Researcher: We have an antibody Fv and a bacterial NIPSNAP domain-containing protein as its target.

The target sequence: MDVQFGKLGAALEIIKEWGAEKKKSSGFAKSTGGVVYTGYIGVSAAHIVDEYVFNSLDEFEKALADMAQPQFKPFAERMAQVIIPGTQKWQIFKIIG

The starting design: VH: EVKLLESGPGLVQPSQTLSLTCTVSGFSLLLSIVSWVRQPPGKGLEWIAAIQLFGITNYNSALKSRLSINRDTSKSQVFLKMNSLQTEDTAIYFCTRDSLRGEIEYWGPGTMVTVSS VL: DIQMTQSPPSLSASLGDKVTITCQASQDIGNELAWYQQKPGKAPRQLIRYDSSRALGTPSRFSGSGSGRDFSFSISNVASEDIASYYCLQDKSLKTFGAGTKLEIK

This is the structural model for those sequences.
């Protein structure tokens, strides 16, 4: 996802707070990760990647179902104010080795 | 097998609210992106809204003030509402499943909506 | 918002011709462009993804090329079943279709 001009610090703070709530009160507690990247070389510094690792797709799906709980809604609304609309992209990888 | 099926009112009057439902099967809405695309008769395609993972919504900027997209993942349904209909909103409305990268992979057959007095 | 300028708006070809359709983005979209075919009365179908990769089941006479802001779609050896409208779609930020190109056979 790409942040609006001057909004990187705000976006990273929202991700940190949201990640803490995910770990506290959802199936994201079963994940290893919550690693956040920004671009450095060859990728824009305004580009953010938020990465989680789960033991199965089923565990991830259950964690996503928990995101409907009311404590998570304010985070999504706050992120929408700092992200360029429609730049959220999703990738799911299977770890082999 | 991925299937999408639109349903809606067919004929509506100007100033009313359009309500459309997309019923899906063969995939999980929790892990998916669903869009709505419309096409006025004899004209081109216009993307109008999407709902994605975490329930994140996106709207065509010109239509955003009139649009609402929601879903019920337990019923495998996606809903579109459009307020303040005008005759220019007459179109075939398609629901689509988009790839996680964002391109459109699967299309429903579409449902015709006519806005007329 | 990203605008897509597609040309030409219509095209008339003879069987066996090679035809080319272009799309220009208002900003750099990398390779985040796809091409769709829509036959009369049908839902569109994807022919090209990632600007140049054929979708499953796309005949080899269909090709895409370009990058950044300038993209081309070509049909070699045009056949009667190719009578359709063709659209580019960007998905870099939101989604925007080109205005479309209607292909007719002489």
């Amino acid at each position: 996802m790409d942040v609006q001009f001057g909004k990187l610090g705000a976006a990273l703070e929202i991700i940190k707070e949201w990640g803490a709530e995910k770990k506290k009160s959802s199936g994201f507690a079963k994940s290893t990760g919550g690693v956040v990247y920004t671009g450095y070389i060859g990728v824009s510094a305004a580009h953010i990647v938020d990465e989680y690792v789960f033991n199965s797709l089923d565990e991830f799906e259950k964690a996503l179902a928990d995101m409907a709980q009311p404590q998570f809604k304010p985070f999504a609304e706050r992120m929408a104010q700092v992200i360029i609309p429609g730049t959220q992209k999703w990738q799911i990888f299977k770890i082999i080795g | 097998e991925v299937k999408l099926l639109e349903s809606g009112p067919g004929l509506v009057q100007p100033s009313q609210t359009l309500s459309l439902t997309c019923t899906v099967s063969g995939f999980s809405l929790l892990l998916s992106i669903v869009s709505w695309v419309r096409q006025p008769p004899g004209k081109g395609l216009e993307w109008i809204a999407a709902i994605q993972l975490f329930g994140i919504t996106n709207y065509n900027s010109a239509l955003k003030s009139r649009l609402s997209i929601n879903r019920d993942t337990s019923k495998s349904q996606v809903f579109l509402k459009m307020n303040s209909l005008q005759t220019e909103d007459t179109a075939i409305y398609f629901c689509t499943r988009d790839s996680l990268r964002g391109e459109i992979e699967y299309w429903g057959p579409g449902t015709m909506v006519t806005v007329s007095s | 918002d990203i605008q897509m300028t597609q040309s030409p708006p219509s095209l008339s070809a003879s069987l066996g011709d090679k035809v080319t359709i272009t799309c220009q983005a208002s900003q750099d979209i990398g390779n985040e462009l796809a091409w769709y075919q829509q036959k009369p009365g049908k839902a569109p179908r994807q022919l090209i993804r990632y600007d140049s990769s054929r979708a499953l089941g796309t005949p080899s006479r269909f090709s895409g090329s370009g990058s950044g802001r300038d993209f081309s779609f070509s049909i070699s050896n045009v056949a009667s079943e190719d009578i359709a409208s063709y659209y580019c779609l960007q998905d870099k930020s939101l989604k925007t279709f080109g205005a479309g190109t209607k292909l007719e056979i002489k």

How does it sit?

Modeller: Structures and binding effects here are computed, not measured, and may be mistaken. Numbering is sequential along each chain. Heavy Ser28, Leu30 and Leu31 lie against the target helix around Glu61. Heavy Gln52, Leu53, Phe54, Ile56 and Leu100 surround target Trp90, while light CDR-L3 follows the target loop from Pro85 to Lys89.

Researcher: Phenylalanine in place of heavy Leu30, with tryptophan in place of light Leu94, would impair recognition. True?

Modeller: True, and severely, in the prediction. Heavy Leu30 rests on target Glu61, Leu64 and Ala65, and light Leu94 on target Pro85 and Gly86. The variant has no reliable placement. Bulky rings may crowd these spots, but neither swap is isolated.

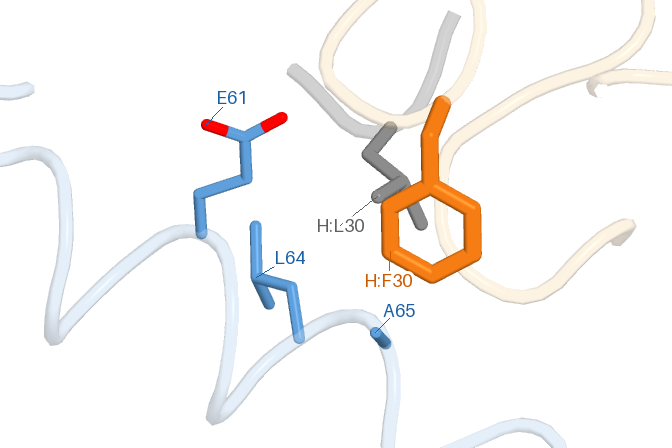
Phenylalanine in place of heavy Leu30 beside target Glu61, Leu64 and Ala65, with old side chains gray, new ones orange and target residues blue. Here and below, any dashes link polar atoms that lie close in one sampled model; the text counts only contacts that most of the models share.

Researcher: Does glutamate in place of heavy Leu100, with phenylalanine in place of light Leu94, help or hurt?

Modeller: It is predicted to hurt badly. Heavy Leu100, in CDR-H3, hydrogen-bonds backbone to backbone with target Trp90 and nestles against Trp90 and Ile92. No dependable complex emerges. Burying a charge there could be costly, though the ring at light 94 may contribute.

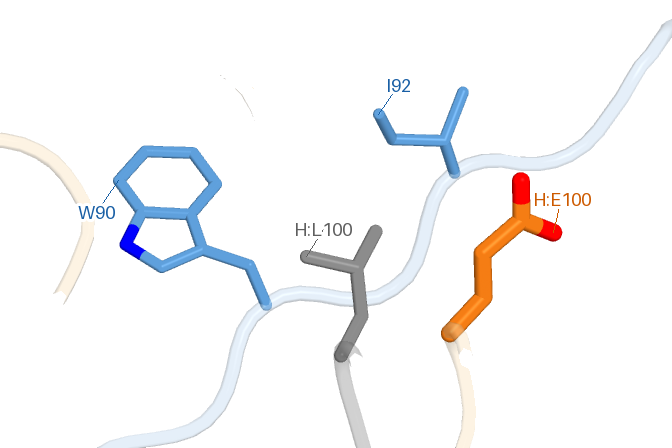
Glutamate in place of heavy Leu100, with target Trp90 and Ile92.

Researcher: Take methionine in place of heavy Leu30, arginine in place of heavy Gly102, aspartate in place of light Glu32 and arginine in place of light Lys92. What happens to affinity?

Modeller: Predicted affinity drops. The methionine keeps leucine's partners, heavy Arg102 finds no lasting contact, and light Arg92 only grazes the target, as lysine does. The shorter light Asp32 loses the salt bridge to target Lys89. Backbone hydrogen bonds from heavy Leu100 to target Trp90 and heavy Arg101 to target Lys89 also go, which may account for the decline.

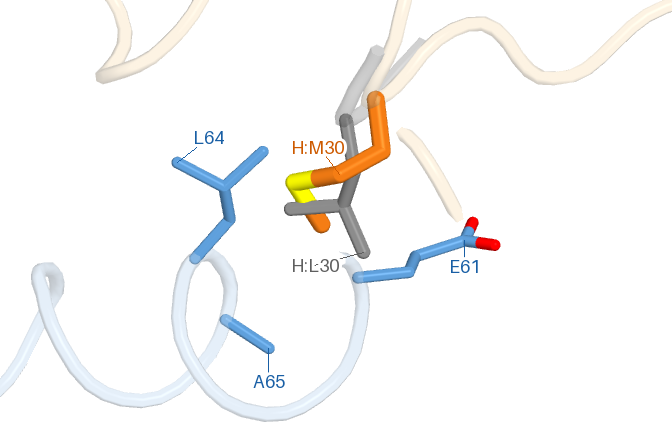
Methionine in place of heavy Leu30, with target Glu61, Leu64 and Ala65.

Researcher: Would aspartate in place of heavy Gln52 be a step backward?

Modeller: Yes, a long one in the model. Glutamine hydrogen-bonds to target Trp90, whereas aspartate here merely lies against it. CDR-H2 rearranges its contacts: heavy Ile56 leaves target Trp90 for Ala76, and heavy Asn58 bonds to target Gln88. In this setting, those gains apparently cannot replace the hold on Trp90.

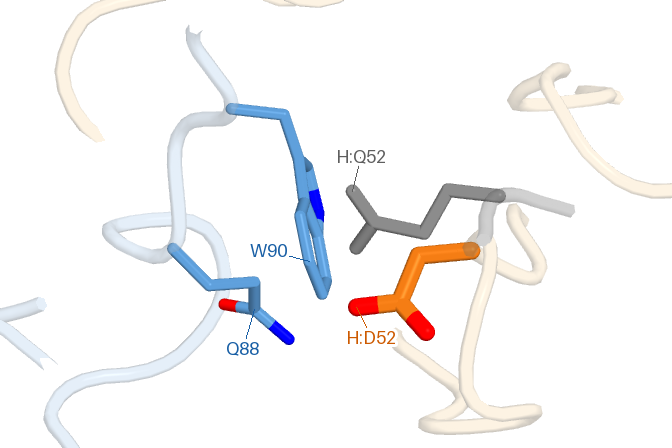
Aspartate in place of heavy Gln52, with target Gln88 and Trp90.

Researcher: With tyrosine in place of heavy Leu31, leucine in place of heavy Arg101, leucine in place of light Ser93 and tyrosine in place of light Leu94, would binding suffer?

Modeller: Yes, predicted binding suffers greatly. Heavy Leu31 fits against target Leu57, Phe60 and Glu61, heavy Arg101 has its backbone bond to target Lys89, and light Ser93 bonds to the backbone of target Pro85. The variant cannot be placed with confidence, so blame cannot be assigned.

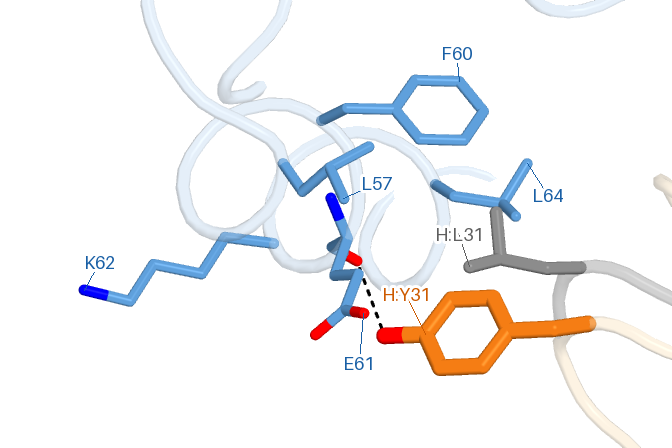
Tyrosine in place of heavy Leu31, with target Leu57, Phe60, Glu61, Lys62 and Leu64.

Researcher: With glutamine in place of heavy Leu100, is binding weaker than the running best, or stronger?

Modeller: Much weaker, the model predicts. The backbone bond and contact with target Trp90 survive, but contact with target Ile92 goes, as does heavy Ser28's bond to target Glu61. A polar amide seems a poor substitute for leucine on this hydrophobic patch.

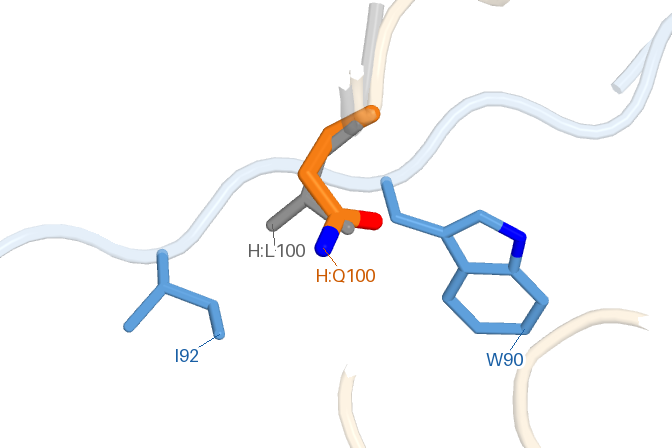
Glutamine in place of heavy Leu100, with target Trp90 and Ile92.

Researcher: Glutamate in place of heavy Phe54, with serine in place of light Asp91, would impair recognition. True?

Modeller: Not true; predicted recognition improves, and this becomes the running best. Phenylalanine touches target Phe28, Leu64, Met67 and Trp90. Glutamate keeps the last two and forms a salt bridge with target Lys22. Light Ser91 retains aspartate's backbone bond to target Lys89. The new charge pair is a plausible cause, but the swaps arrive together.

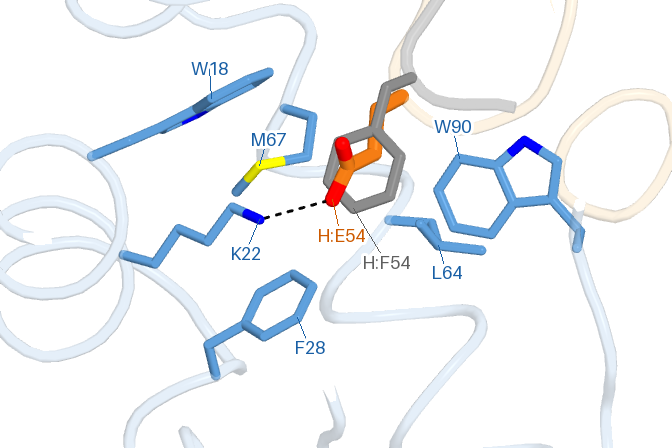
Glutamate in place of heavy Phe54, with target Trp18, Lys22, Phe28, Leu64, Met67 and Trp90.

Researcher: Does tyrosine in place of light Lys92 help or hurt?

Modeller: It helps in the prediction and is carried forward. Lysine only skims the target loop. Tyrosine hydrogen-bonds to target Asp2, leans on Asp2 and Thr87, and makes a backbone bond to Lys89. Light Leu94 also gains a backbone bond with target Pro85. A ring with a polar tip seems to suit this spot, enough to outweigh losing light Glu32's salt bridge.

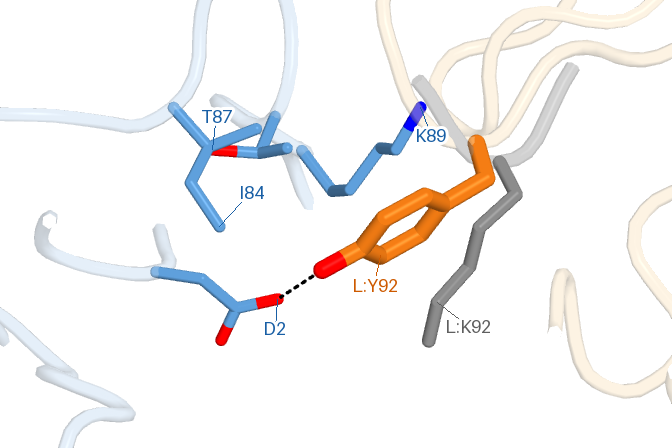
Tyrosine in place of light Lys92, with target Asp2, Ile84, Thr87 and Lys89.

Researcher: What do phenylalanine in place of both heavy Glu54 and heavy Leu100, glycine in place of light Ser93 and proline in place of light Leu94 do to affinity?

Modeller: They sharply reduce computed affinity. Heavy Phe100 keeps leucine's contacts, and heavy Phe54 regains broad hydrophobic contact but forfeits the bridge to target Lys22. Both light swaps lose their hydrogen bonds to target Pro85, as glycine has no hydroxyl and proline no backbone NH. Extra nonpolar contact apparently does not repay these losses.

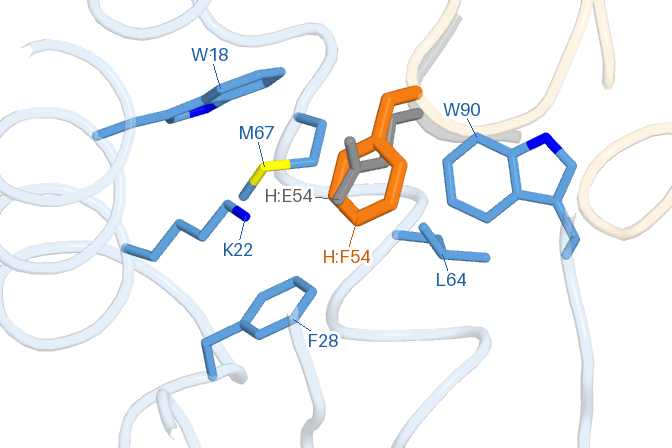
Phenylalanine in place of heavy Glu54, with target Trp18, Lys22, Phe28, Leu64, Met67 and Trp90.

Researcher: Would arginine in place of heavy Gln52, with threonine in place of light Ser93, be a step backward?

Modeller: Yes, modelled binding worsens greatly. Threonine keeps the bond to target Pro85 and adds contact with Ile84. Arginine bonds to the backbone of target Gln88 instead of to Trp90. Backbone bonds from heavy Leu100 to target Trp90 and light Tyr92 to target Lys89 vanish, suggesting a disturbed grip on that segment.

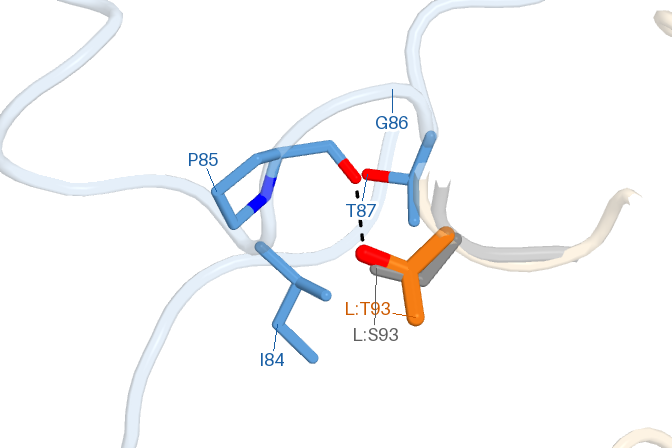
Threonine in place of light Ser93, with target Ile84, Pro85, Gly86 and Thr87.

Researcher: Suppose phenylalanine in place of heavy Leu30, threonine in place of heavy Leu53, histidine in place of heavy Leu100 and threonine in place of light Ser93. Would binding suffer?

Modeller: Yes, it is expected to suffer heavily. The replaced leucines cover much of the target's hydrophobic surface, with heavy Leu53 spanning target Leu64 and Trp90. The model finds no trustworthy arrangement, so contacts cannot single out a cause.

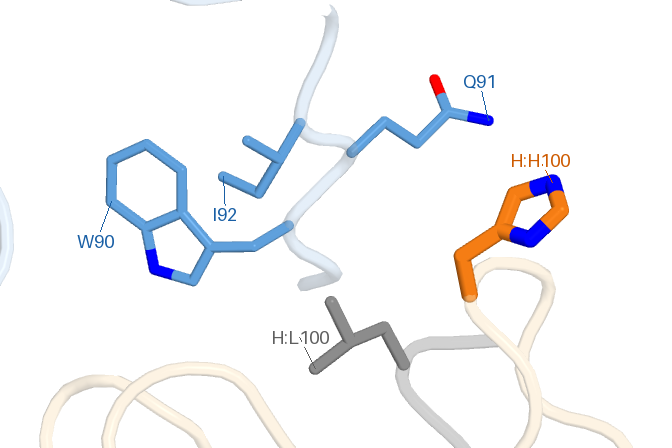
Histidine in place of heavy Leu100, with target Trp90, Gln91 and Ile92.

Researcher: With tyrosine in place of heavy Leu31 and valine in place of heavy Leu100, is binding weaker or stronger?

Modeller: Far weaker, by prediction, and the binder's position is uncertain. Tyrosine may be too large beside target Leu57 and Phe60, or valine too short to span target Trp90 and Ile92.

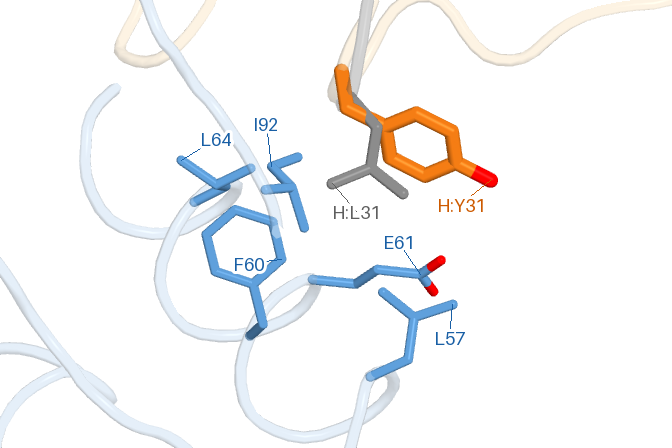
Tyrosine in place of heavy Leu31, with target Leu57, Phe60, Glu61, Leu64 and Ile92.

Researcher: Histidine in place of heavy Ser28, methionine in place of heavy Ile33, histidine in place of light Tyr92 and tyrosine in place of light Leu94 would impair recognition. True?

Modeller: True; the predicted impairment is large. Heavy Ile33 only brushes target Trp90, but the others hydrogen-bond to target Glu61, Asp2, Lys89 and Pro85. Without a credible complex, their fate is unclear. Like the other variants with an aromatic at light 94, this one carries additional swaps.

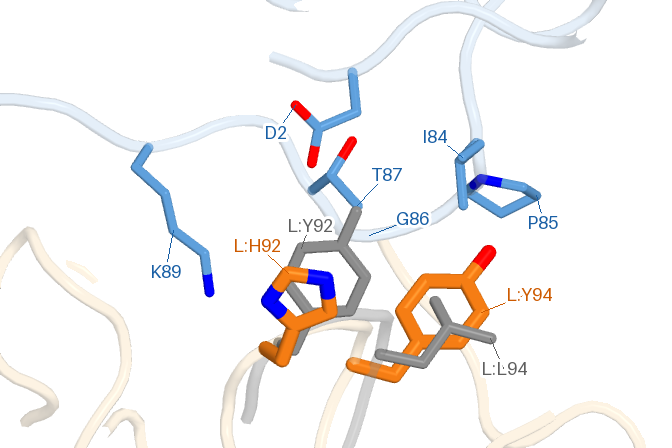
Histidine in place of light Tyr92 and tyrosine in place of light Leu94, with target Asp2, Ile84, Pro85, Gly86, Thr87 and Lys89.

Researcher: Does alanine in place of heavy Leu100 help or hurt?

Modeller: It hurts greatly in the model. Alanine hardly reaches target Trp90 and loses both the backbone bond and the Ile92 contact. Heavy Gln52 also lets go of target Trp90, and heavy Ser28 of target Glu61. Leucine's side chain probably helps seat the backbone for bonding.

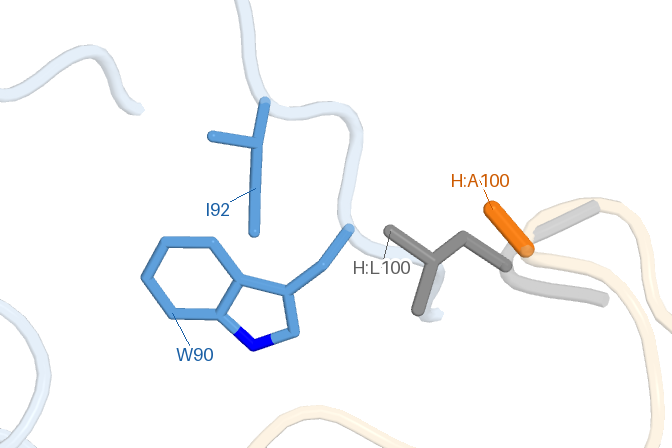
Alanine in place of heavy Leu100, with target Trp90 and Ile92.

Researcher: In the heavy chain, take aspartate in place of Gln52, tyrosine in place of Gly55, phenylalanine in place of Ile56 and glutamate in place of Thr57. What happens to affinity?

Modeller: Predicted affinity rises, giving a new running best. Heavy Tyr55 covers target Met67 and Ala68, where glycine has no stable contact. Heavy Phe56 settles against target Ala76, Met79, Ala80 and Gln88, whereas isoleucine makes only glancing contacts. Heavy Glu57 just brushes target Lys73, and heavy Asn58 gains a bond to the backbone of target Gly86.

Heavy Asp52 keeps the hydrogen bond to target Trp90 here, unlike the lone aspartate swap, so its effect seems to depend on its surroundings. The rings plausibly help by covering more helical surface, though no swap earns sole credit.

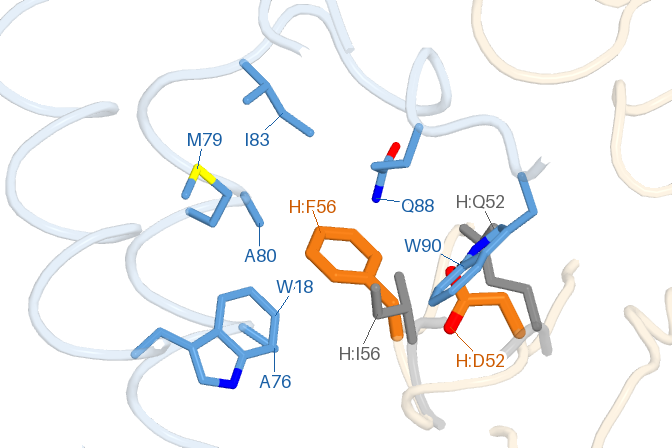
Phenylalanine in place of heavy Ile56 and aspartate in place of heavy Gln52, with target Trp18, Ala76, Met79, Ala80, Ile83, Gln88 and Trp90.

Researcher: Would phenylalanine in place of heavy Tyr55, with tryptophan in place of heavy Phe56, be a step backward?

Modeller: More like standing still in the prediction, so the running best stays. Phenylalanine keeps target Met67 and Ala68, suggesting the hydroxyl matters little. Tryptophan additionally reaches target Trp18 and Ile83, while heavy Asn58 trades target Gly86 for Gln88. The wider contact brings no evident net gain.

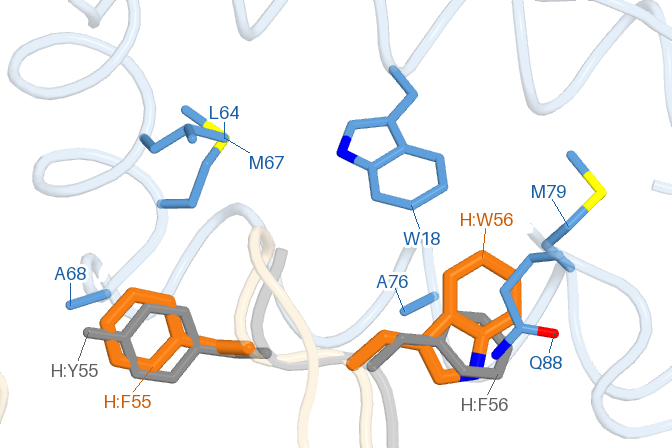
Tryptophan in place of heavy Phe56 and phenylalanine in place of heavy Tyr55, with target Trp18, Leu64, Met67, Ala68, Ala76, Met79 and Gln88.

Researcher: With leucine in place of heavy Asp52 and asparagine in place of light Tyr92, would binding suffer?

Modeller: Yes, severely in the model, which settles on no convincing complex. Leucine's side chain cannot hydrogen-bond to target Trp90, and asparagine lacks tyrosine's reach toward target Asp2 and Thr87. Either could matter.

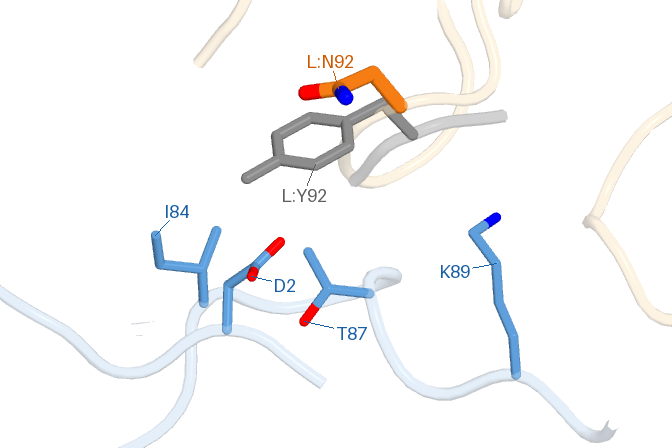
Asparagine in place of light Tyr92, with target Asp2, Ile84, Thr87 and Lys89.

Researcher: Which design is best overall?

Modeller: The one carrying heavy Asp52, Glu54, Tyr55, Phe56 and Glu57, with light Ser91 and Tyr92. It is predicted to bind far better than the start, with a confidently modelled interface.

Its sequence: VH: EVKLLESGPGLVQPSQTLSLTCTVSGFSLLLSIVSWVRQPPGKGLEWIAAIDLEYFENYNSALKSRLSINRDTSKSQVFLKMNSLQTEDTAIYFCTRDSLRGEIEYWGPGTMVTVSS VL: DIQMTQSPPSLSASLGDKVTITCQASQDIGNELAWYQQKPGKAPRQLIRYDSSRALGTPSRFSGSGSGRDFSFSISNVASEDIASYYCLQSYSLKTFGAGTKLEIK

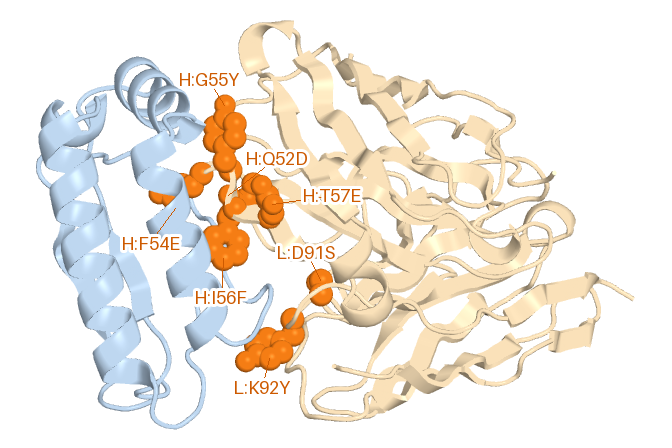
The whole final complex, with the target pale blue, the binder pale orange and side chains that differ from the start as orange spheres.

Researcher: What does this target want from a binder?

Modeller: The predictions favor a firm hold on target Trp90, with leucine at heavy 100 also touching target Ile92, and a side chain at heavy 52 that hydrogen-bonds to Trp90 in its setting. They favor tyrosine at light 92 facing target Asp2 and Thr87, with hydrogen bonds to target Lys89 and Pro85 preserved along CDR-L3.

On combined swaps, they also favor glutamate at heavy 54 near target Lys22, and aromatics at heavy 55 and 56 against the helices. The leucines at heavy 30, 31 and 53 and light 94 stay throughout the improved designs.

The predictions argue against small or polar side chains at heavy 100 and against losing the backbone bonds around target Lys89 and Trp90. Aromatics at heavy 30, heavy 31 or light 94 also look risky, though they appear only alongside other swaps.